# Side-chain preferences at a nanobody interface with a Sphingobium DUF6894 protein

The surface covered by this nanobody combines helical residues, strand residues and loops that carry several acidic side chains. It belongs to a DUF6894 domain-containing protein from Sphingobium, and the sequence studied may represent one domain of that protein.

Target sequence: MRICVARYFFNMQSEPDLDGTEFDSDKDAKCAAVQFAGSLLAHEPGLISASDSWRLEVADEGGTIIYALTVAANDVPPGRPSFAT

Starting nanobody sequence: EVQLVESGGGLVQPGGSLRLSCAASGFEFSVYNMAWYRQAPGKGRELVAGINVFGPTKYADSVKGRFTISRDNAKNTLYLQMNSLRPEDTAVYYCAATRSGSLSESFVDHWGQGTLVTVSS

This is the structural model for those sequences.
Amino acid sequence: MRICVARYFFNMQSEPDLDGTEFDSDKDAKCAAVQFAGSLLAHEPGLISASDSWRLEVADEGGTIIYALTVAANDVPPGRPSFAT
Amino acid sequence: EVQLVESGGGLVQPGGSLRLSCAASGFEFSVYNMAWYRQAPGKGRELVAGINVFGPTKYADSVKGRFTISRDNAKNTLYLQMNSLRPEDTAVYYCAATRSGSLSESFVDHWGQGTLVTVSS
Repeated sequence: MRICVARYFFNMQSEPDLDGTEFDSDKDAKCAAVQFAGSLLAHEPGLISASDSWRLEVADEGGTIIYALTVAANDVPPGRPSFAT
Repeated sequence: EVQLVESGGGLVQPGGSLRLSCAASGFEFSVYNMAWYRQAPGKGRELVAGINVFGPTKYADSVKGRFTISRDNAKNTLYLQMNSLRPEDTAVYYCAATRSGSLSESFVDHWGQGTLVTVSS
């Protein structure tokens, strides 16, 4: 019986998380997702392309996505504003 | 080039202790899940302990309470503290790194060369 913890799955494109990780709360799992995403993108900025986005999904044991991080970057042509995100 | 270099293996009596180290280079250690595997003579390679990028650990049932995995991201080093060693712990111990959220052997991206641990009376 688990007490005060739940298991979360941190799924990236083509890299599913099969084992999951226990955290005390949804809040802690979400914070961990942000910190990991920051660290990963700092070391692998090529994960983001001008025409695509990078996405990390946090799912609970039931398979429900409870949190998603999407990071997108676009070239902006000189003198023309862009509202894409 | 990626390197994982194990050290700390040796001959020890039953009940003794050893501390294994694995020095990593050529990749960003902090974003990899890390593990120790072992292979006894004539046996398949098995997971001993893992530590994921978030810090949580997992252990094979045969080593729980006796072995402790840890990592030092500032030093790019993985450790295995092995206490209360038994003859059945005799094996070559391998450091392993994976980006996958699975510690299954088939998902390991990088392997070390191994360090021999012999537990004999």

All structures and binding outcomes described here come from prediction, and none has been measured. Residues are numbered sequentially along each chain, without an antibody numbering scheme. Each mutant carries one swap in the binder and is compared with the reference, meaning the best design up to that point.

In the starting model, the binder's first complementarity-determining loop, CDR1, lies against the target's helical Ser39, Leu40 and His43. CDR2 meets target Thr21 and a hydrophobic patch of Phe10, Phe23, Ala32 and Phe36, while CDR3 reaches target Leu18, Asp19 and Glu44.

## CDR1 beside target His43

With Glu28→Asp, the nanobody is predicted to bind the target more loosely. Glu28 of CDR1 rests against target His43 and forms a hydrogen bond with it, and aspartate keeps both interactions. A side chain shorter by one methylene may reach the histidine with poorer geometry, but the contacts themselves do not explain the loss. The starting design remains the reference.

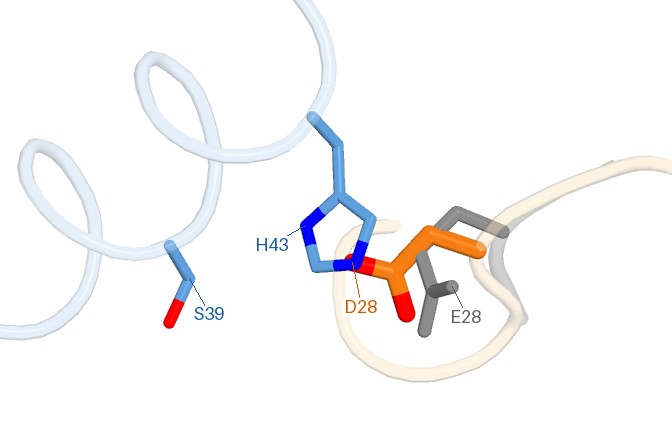
Glu28→Asp is shown near target Ser39 and His43, with the old side chain in gray, the new one in orange and target residues in blue. Dashes in these pictures mark polar contacts in a single prediction; the discussion ignores those that don't recur across predictions.

## CDR3 along the target's acidic loop

Predicted affinity for Gly101→Pro is compromised. In the reference, Gly101 of CDR3 makes a main-chain hydrogen bond with the backbone of target Asp19. The mutant cannot be placed reliably on the target, so its contacts are unknown. Proline lacks an amide hydrogen and restricts the backbone, either of which could disturb this loop, and the swap is dropped.

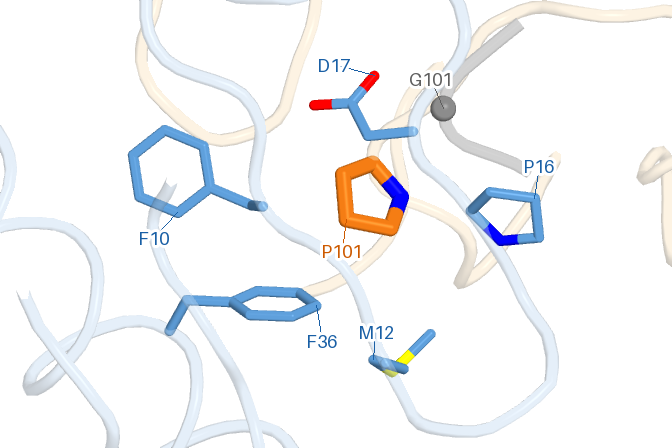
Gly101→Pro is shown with target Phe10, Met12, Pro16, Asp17 and Phe36.

The Gly101→Phe swap is predicted to help binding greatly. The backbone hydrogen bond from this position to target Asp19 disappears, and the new ring lies against target Phe10, Asp17 and Phe36. Elsewhere, binder Tyr32 gains contact and a hydrogen bond with target Glu44, binder Lys58 settles against target Asp19, and binder Ser102 leaves target Leu18.

A reasonable inference is that the ring covers aromatic surface that glycine, having no side chain, cannot reach, although the accompanying adjustments may also contribute. This mutant becomes the reference.

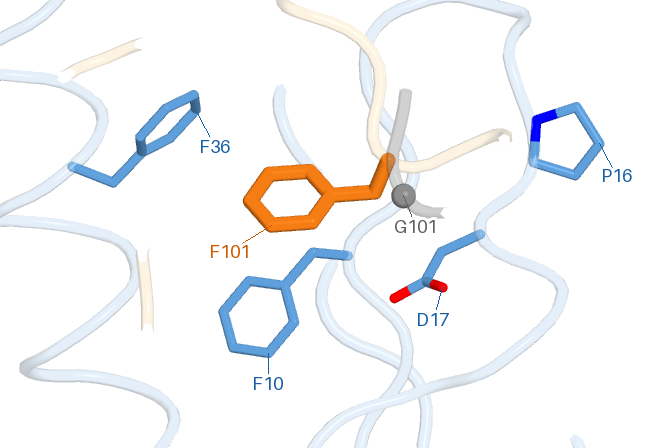
Gly101→Phe is shown with target Phe10, Pro16, Asp17 and Phe36.

Carrying Ser104→Arg, the nanobody is expected to bind much like the reference. Ser104 of CDR3 has no persistent partner, whereas arginine lies along target Leu18 and forms a salt bridge with target Asp19. Binder Ser102 also gains hydrogen bonds to the target backbone at Pro16 and Leu18, and touches Leu18 again. Against this, packing is lost between binder Tyr32 and target Glu44, and between binder Arg99 and target Met12. The gains and losses may cancel, and serine is retained.

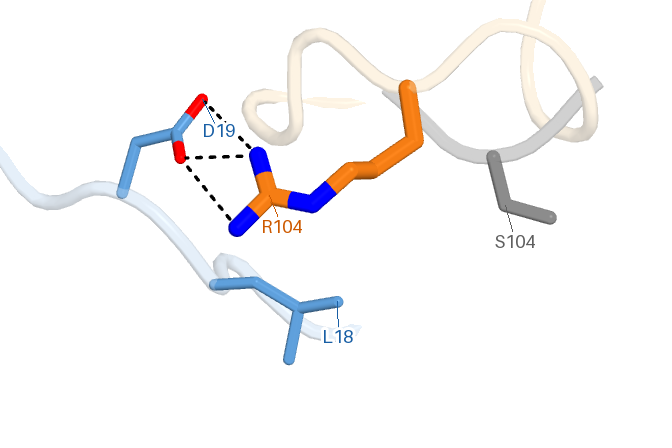
Ser104→Arg is shown beside target Leu18 and Asp19.

## CDR2 against the target strand

Computed affinity for Pro56→Ala is improved. Both residues sit against Thr21 on a target strand, so no new contact accounts for the gain. Removing the proline ring frees the backbone and restores an amide hydrogen, which might let CDR2 settle more comfortably. Ala56 is carried forward with Phe101 in the new reference.

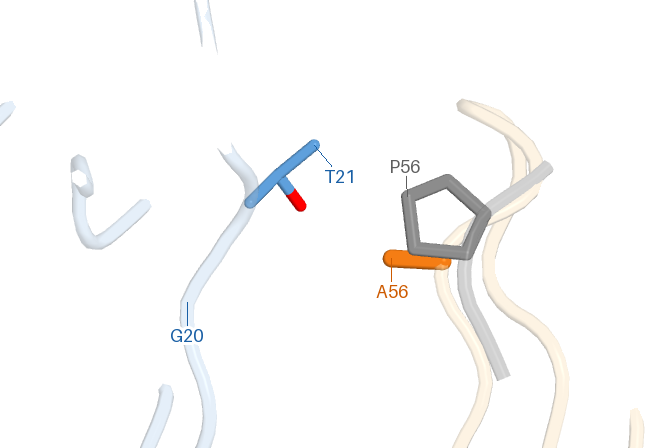
Pro56→Ala is shown beside target Gly20 and Thr21.

## Helix, loop and strand contacts around the aromatic patch

The Val31→Tyr swap hurts predicted binding. Val31 of CDR1 touches Ser39 and Leu40 on the target helix. Tyrosine keeps target Leu40, gives up Ser39 and extends to His43 and Glu44, forming a hydrogen bond with the latter. Binder Arg99 gains packing against target Glu44 as binder Tyr32 loses it, and binder Phe54 parts from target Phe36. The larger side chain may therefore make its contacts at the expense of the fit nearby. The reference keeps valine.

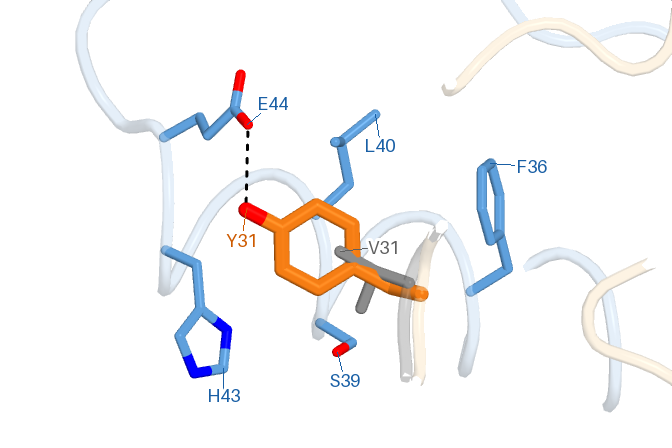
Val31→Tyr is shown with target Phe36, Ser39, Leu40, His43 and Glu44.

With Ser102→Asn, the nanobody is predicted to bind the target more tightly. Ser102 of CDR3 only grazes target Pro16 and Asp17, while asparagine rests against Pro16 and forms a hydrogen bond with its backbone. The longer amide side chain plausibly reaches a carbonyl that serine does not hold steadily in the reference. Binder Ser100 loses its packing against target Glu15, apparently at a tolerable cost. Asn102 joins Ala56 and Phe101 in the reference.

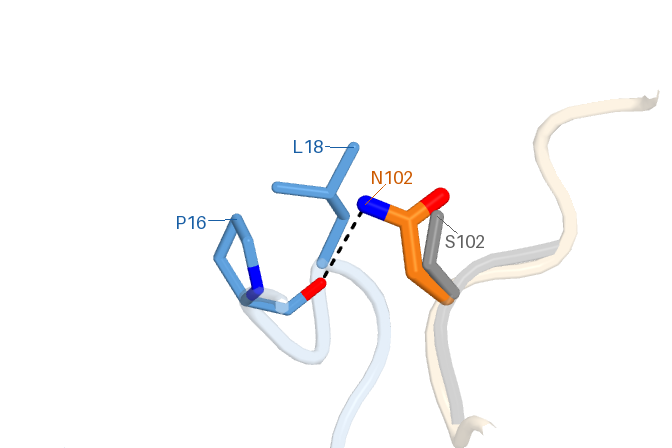
Ser102→Asn is shown beside target Pro16 and Leu18.

Modelled affinity for Ala56→Ser is essentially unaltered. Serine touches target Thr21 as alanine does, and its hydroxyl finds no hydrogen-bonding partner on the target. Together with the proline comparison, this suggests that the CDR2 position suits a small residue with an unconstrained backbone, whether polar or not. Alanine stays.

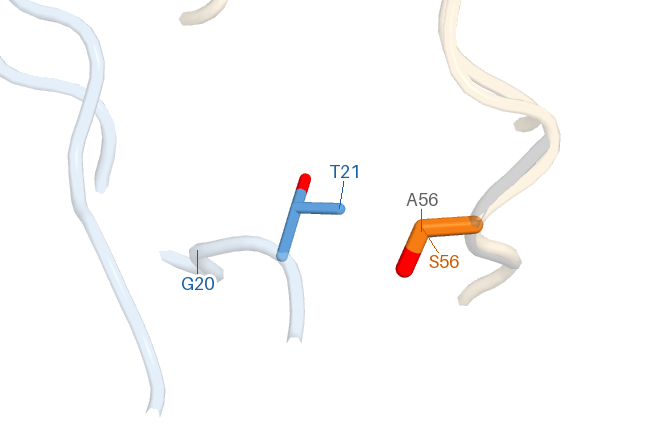
Ala56→Ser is shown beside target Gly20 and Thr21.

The Asn33→Ser swap is predicted to be neutral for binding. Neither residue at this CDR1 position makes lasting contact with the target, which probably explains the tolerance. Binder Arg99 loses its contact with target Met12 without an evident penalty, and the reference keeps asparagine.

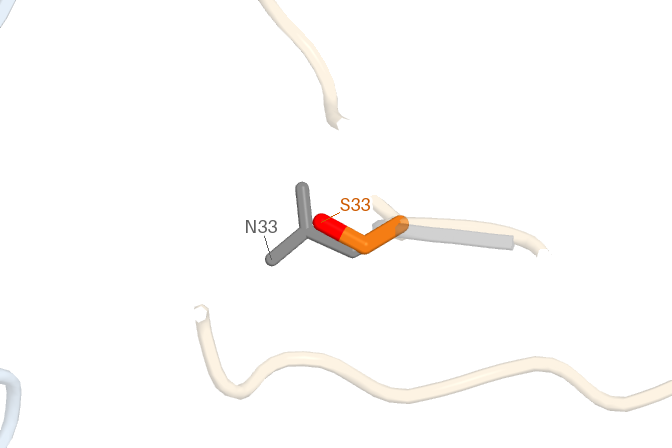
Asn33→Ser is shown with no target residue close enough to be drawn.

Bearing Ser100→Met, the nanobody is expected to bind about as tightly as the reference. Ser100 of CDR3 forms a hydrogen bond with target Glu15, and methionine replaces that bond with packing against target Met12 and Glu15. Binder Arg99 meanwhile loses its own contact with Met12. A polar interaction seems to be exchanged for nonpolar contact of similar worth, and the swap is not carried forward.

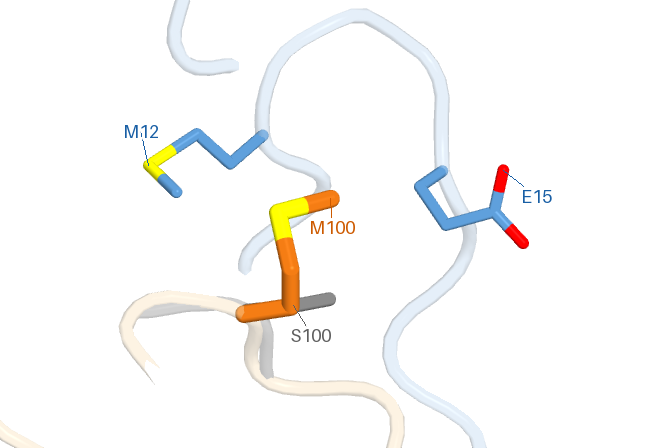
Ser100→Met is shown beside target Met12 and Glu15.

## CDR3 and CDR2 on the aromatic patch

Predicted affinity for Phe101→Tyr is compromised. Tyrosine meets the same target residues as phenylalanine, namely Phe10, Asp17 and Phe36, but binder Phe54 loses contact with target Phe36. The added hydroxyl gains no hydrogen bond to the target. It may be costly to bury, or it may crowd a patch that the CDR3 and CDR2 rings share. The reference is unchanged.

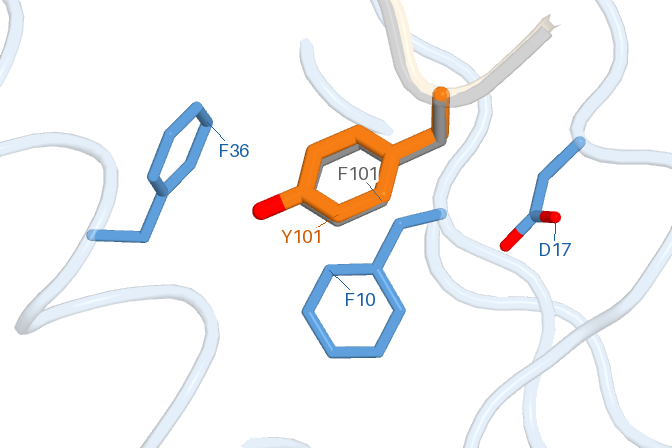
Phe101→Tyr is shown with target Phe10, Asp17 and Phe36.

The Phe101→Gln swap is computed to hurt binding. Glutamine still reaches target Phe10 and Asp17 but no longer touches Phe36, and binder Arg99 shifts its packing from target Met12 to Glu44. A flexible, polar amide is probably a poor substitute for a flat hydrocarbon ring among aromatic neighbours. Phenylalanine is retained.

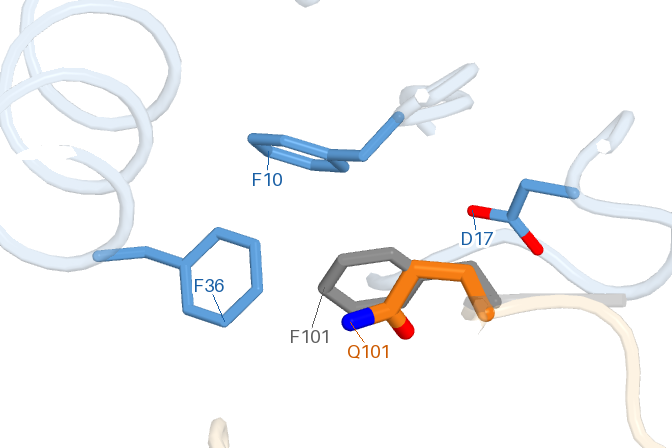
Phe101→Gln is shown with target Phe10, Asp17 and Phe36.

With Phe54→Leu, the nanobody is predicted to bind the target more loosely. Phe54 of CDR2 spans the target's strand residues Phe10, Thr21 and Phe23 and its helical residues Ala32 and Phe36. Leucine preserves the strand contacts but loses those with the helix. Because leucine is also hydrophobic, the loss points to the reach and shape of the ring, and the swap is rejected.

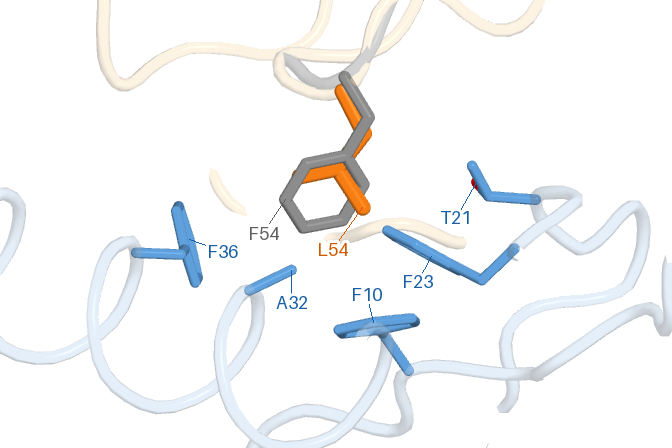
Phe54→Leu is shown with target Phe10, Thr21, Phe23, Ala32 and Phe36.

Computed affinity for Phe54→Val is severely compromised. Valine touches only target Thr21, giving up Phe10 and Phe23 as well as Ala32 and Phe36. From phenylalanine through leucine to valine, the contact surface shrinks as predicted binding declines, which suggests that this position needs to fill the space between strand and helix. Phe54 remains in the reference.

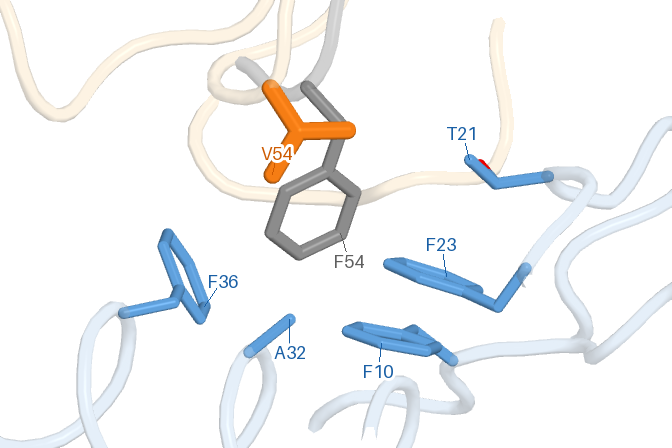
Phe54→Val is shown with target Phe10, Thr21, Phe23, Ala32 and Phe36.

The Phe101→Ile swap is predicted to hurt binding badly. Like glutamine, isoleucine keeps target Phe10 and Asp17 and loses Phe36, while binder Arg99 again trades packing against target Met12 for Glu44. These contacts do not explain why the penalty is larger than for glutamine, though branching next to the backbone may fit poorly in this part of CDR3. Hydrophobicity alone appears insufficient, and phenylalanine stays.

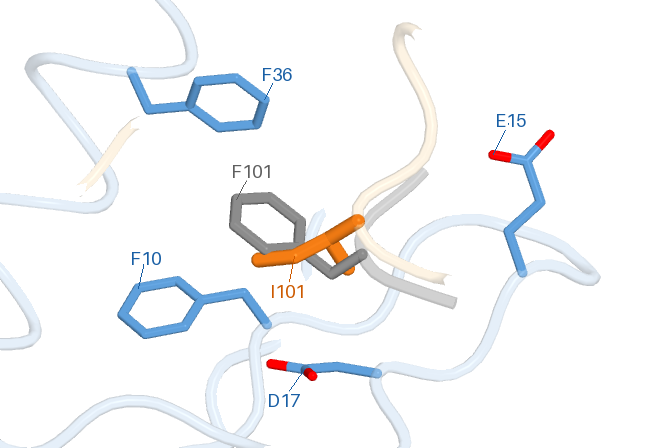
Phe101→Ile is shown with target Phe10, Glu15, Asp17 and Phe36.

## CDR2 opposite target Asp19

Carrying Lys58→Arg, the nanobody is expected to bind much as the reference does. Lys58 of CDR2 lies against target Asp19 and forms a salt bridge with it, and arginine reproduces both interactions. Either positive group seems able to serve this carboxylate, and lysine is kept.

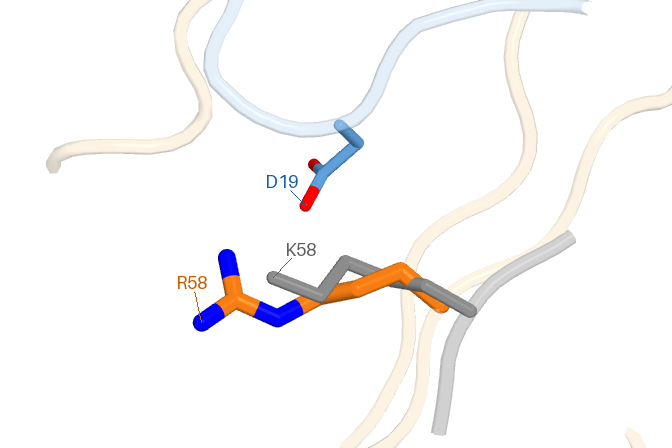
Lys58→Arg is shown beside target Asp19.

Predicted affinity for Lys58→His is essentially unaltered. Histidine stays in contact with target Asp19, with a hydrogen bond in place of the salt bridge. Since histidine is usually uncharged near neutral pH, the result suggests that a polar partner is sufficient here. The reference again keeps lysine.

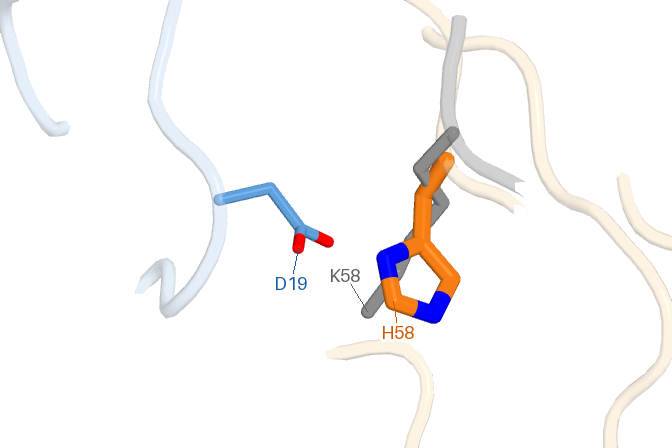
Lys58→His is shown beside target Asp19.

## The interface as a whole

The highest-ranked design of the series carries Pro56→Ala + Gly101→Phe + Ser102→Asn. It is predicted to bind far better than the starting nanobody, and its interface is modelled with confidence.

Final nanobody sequence: EVQLVESGGGLVQPGGSLRLSCAASGFEFSVYNMAWYRQAPGKGRELVAGINVFGATKYADSVKGRFTISRDNAKNTLYLQMNSLRPEDTAVYYCAATRSFNLSESFVDHWGQGTLVTVSS

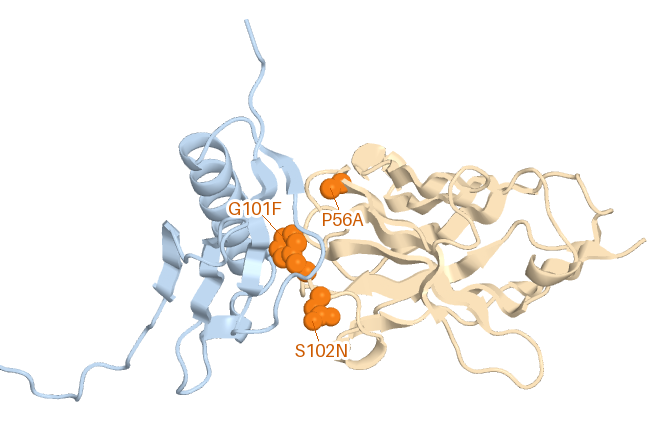
The whole final complex is shown with the target in pale blue, the binder in pale orange and the side chains that differ from the start as orange spheres.

Above all, the predictions favor phenylalanine at binder positions 54 and 101, where both rings meet target Phe10 and Phe36. Around this core they favor asparagine at binder position 102, within hydrogen-bonding reach of the target backbone at Pro16, and a small residue such as alanine or serine at position 56 against target Thr21. In CDR1, glutamate is preferred at position 28 beside target His43, and compact valine at position 31 against the helix. Binder position 58 accepts lysine, arginine or histidine as a partner for target Asp19, while positions 33, 100 and 104 are indifferent to the swaps examined.

The predictions disfavor smaller aliphatic residues at binder position 54 and every alternative examined at 101, including the closely related tyrosine. They also disfavor proline at 56, the shorter acid at 28 and a bulky tyrosine at 31. An added salt bridge or hydrogen bond does not by itself improve modelled binding, so the designs they favor keep both phenyl rings on the aromatic patch and make polar contacts that leave this fit intact.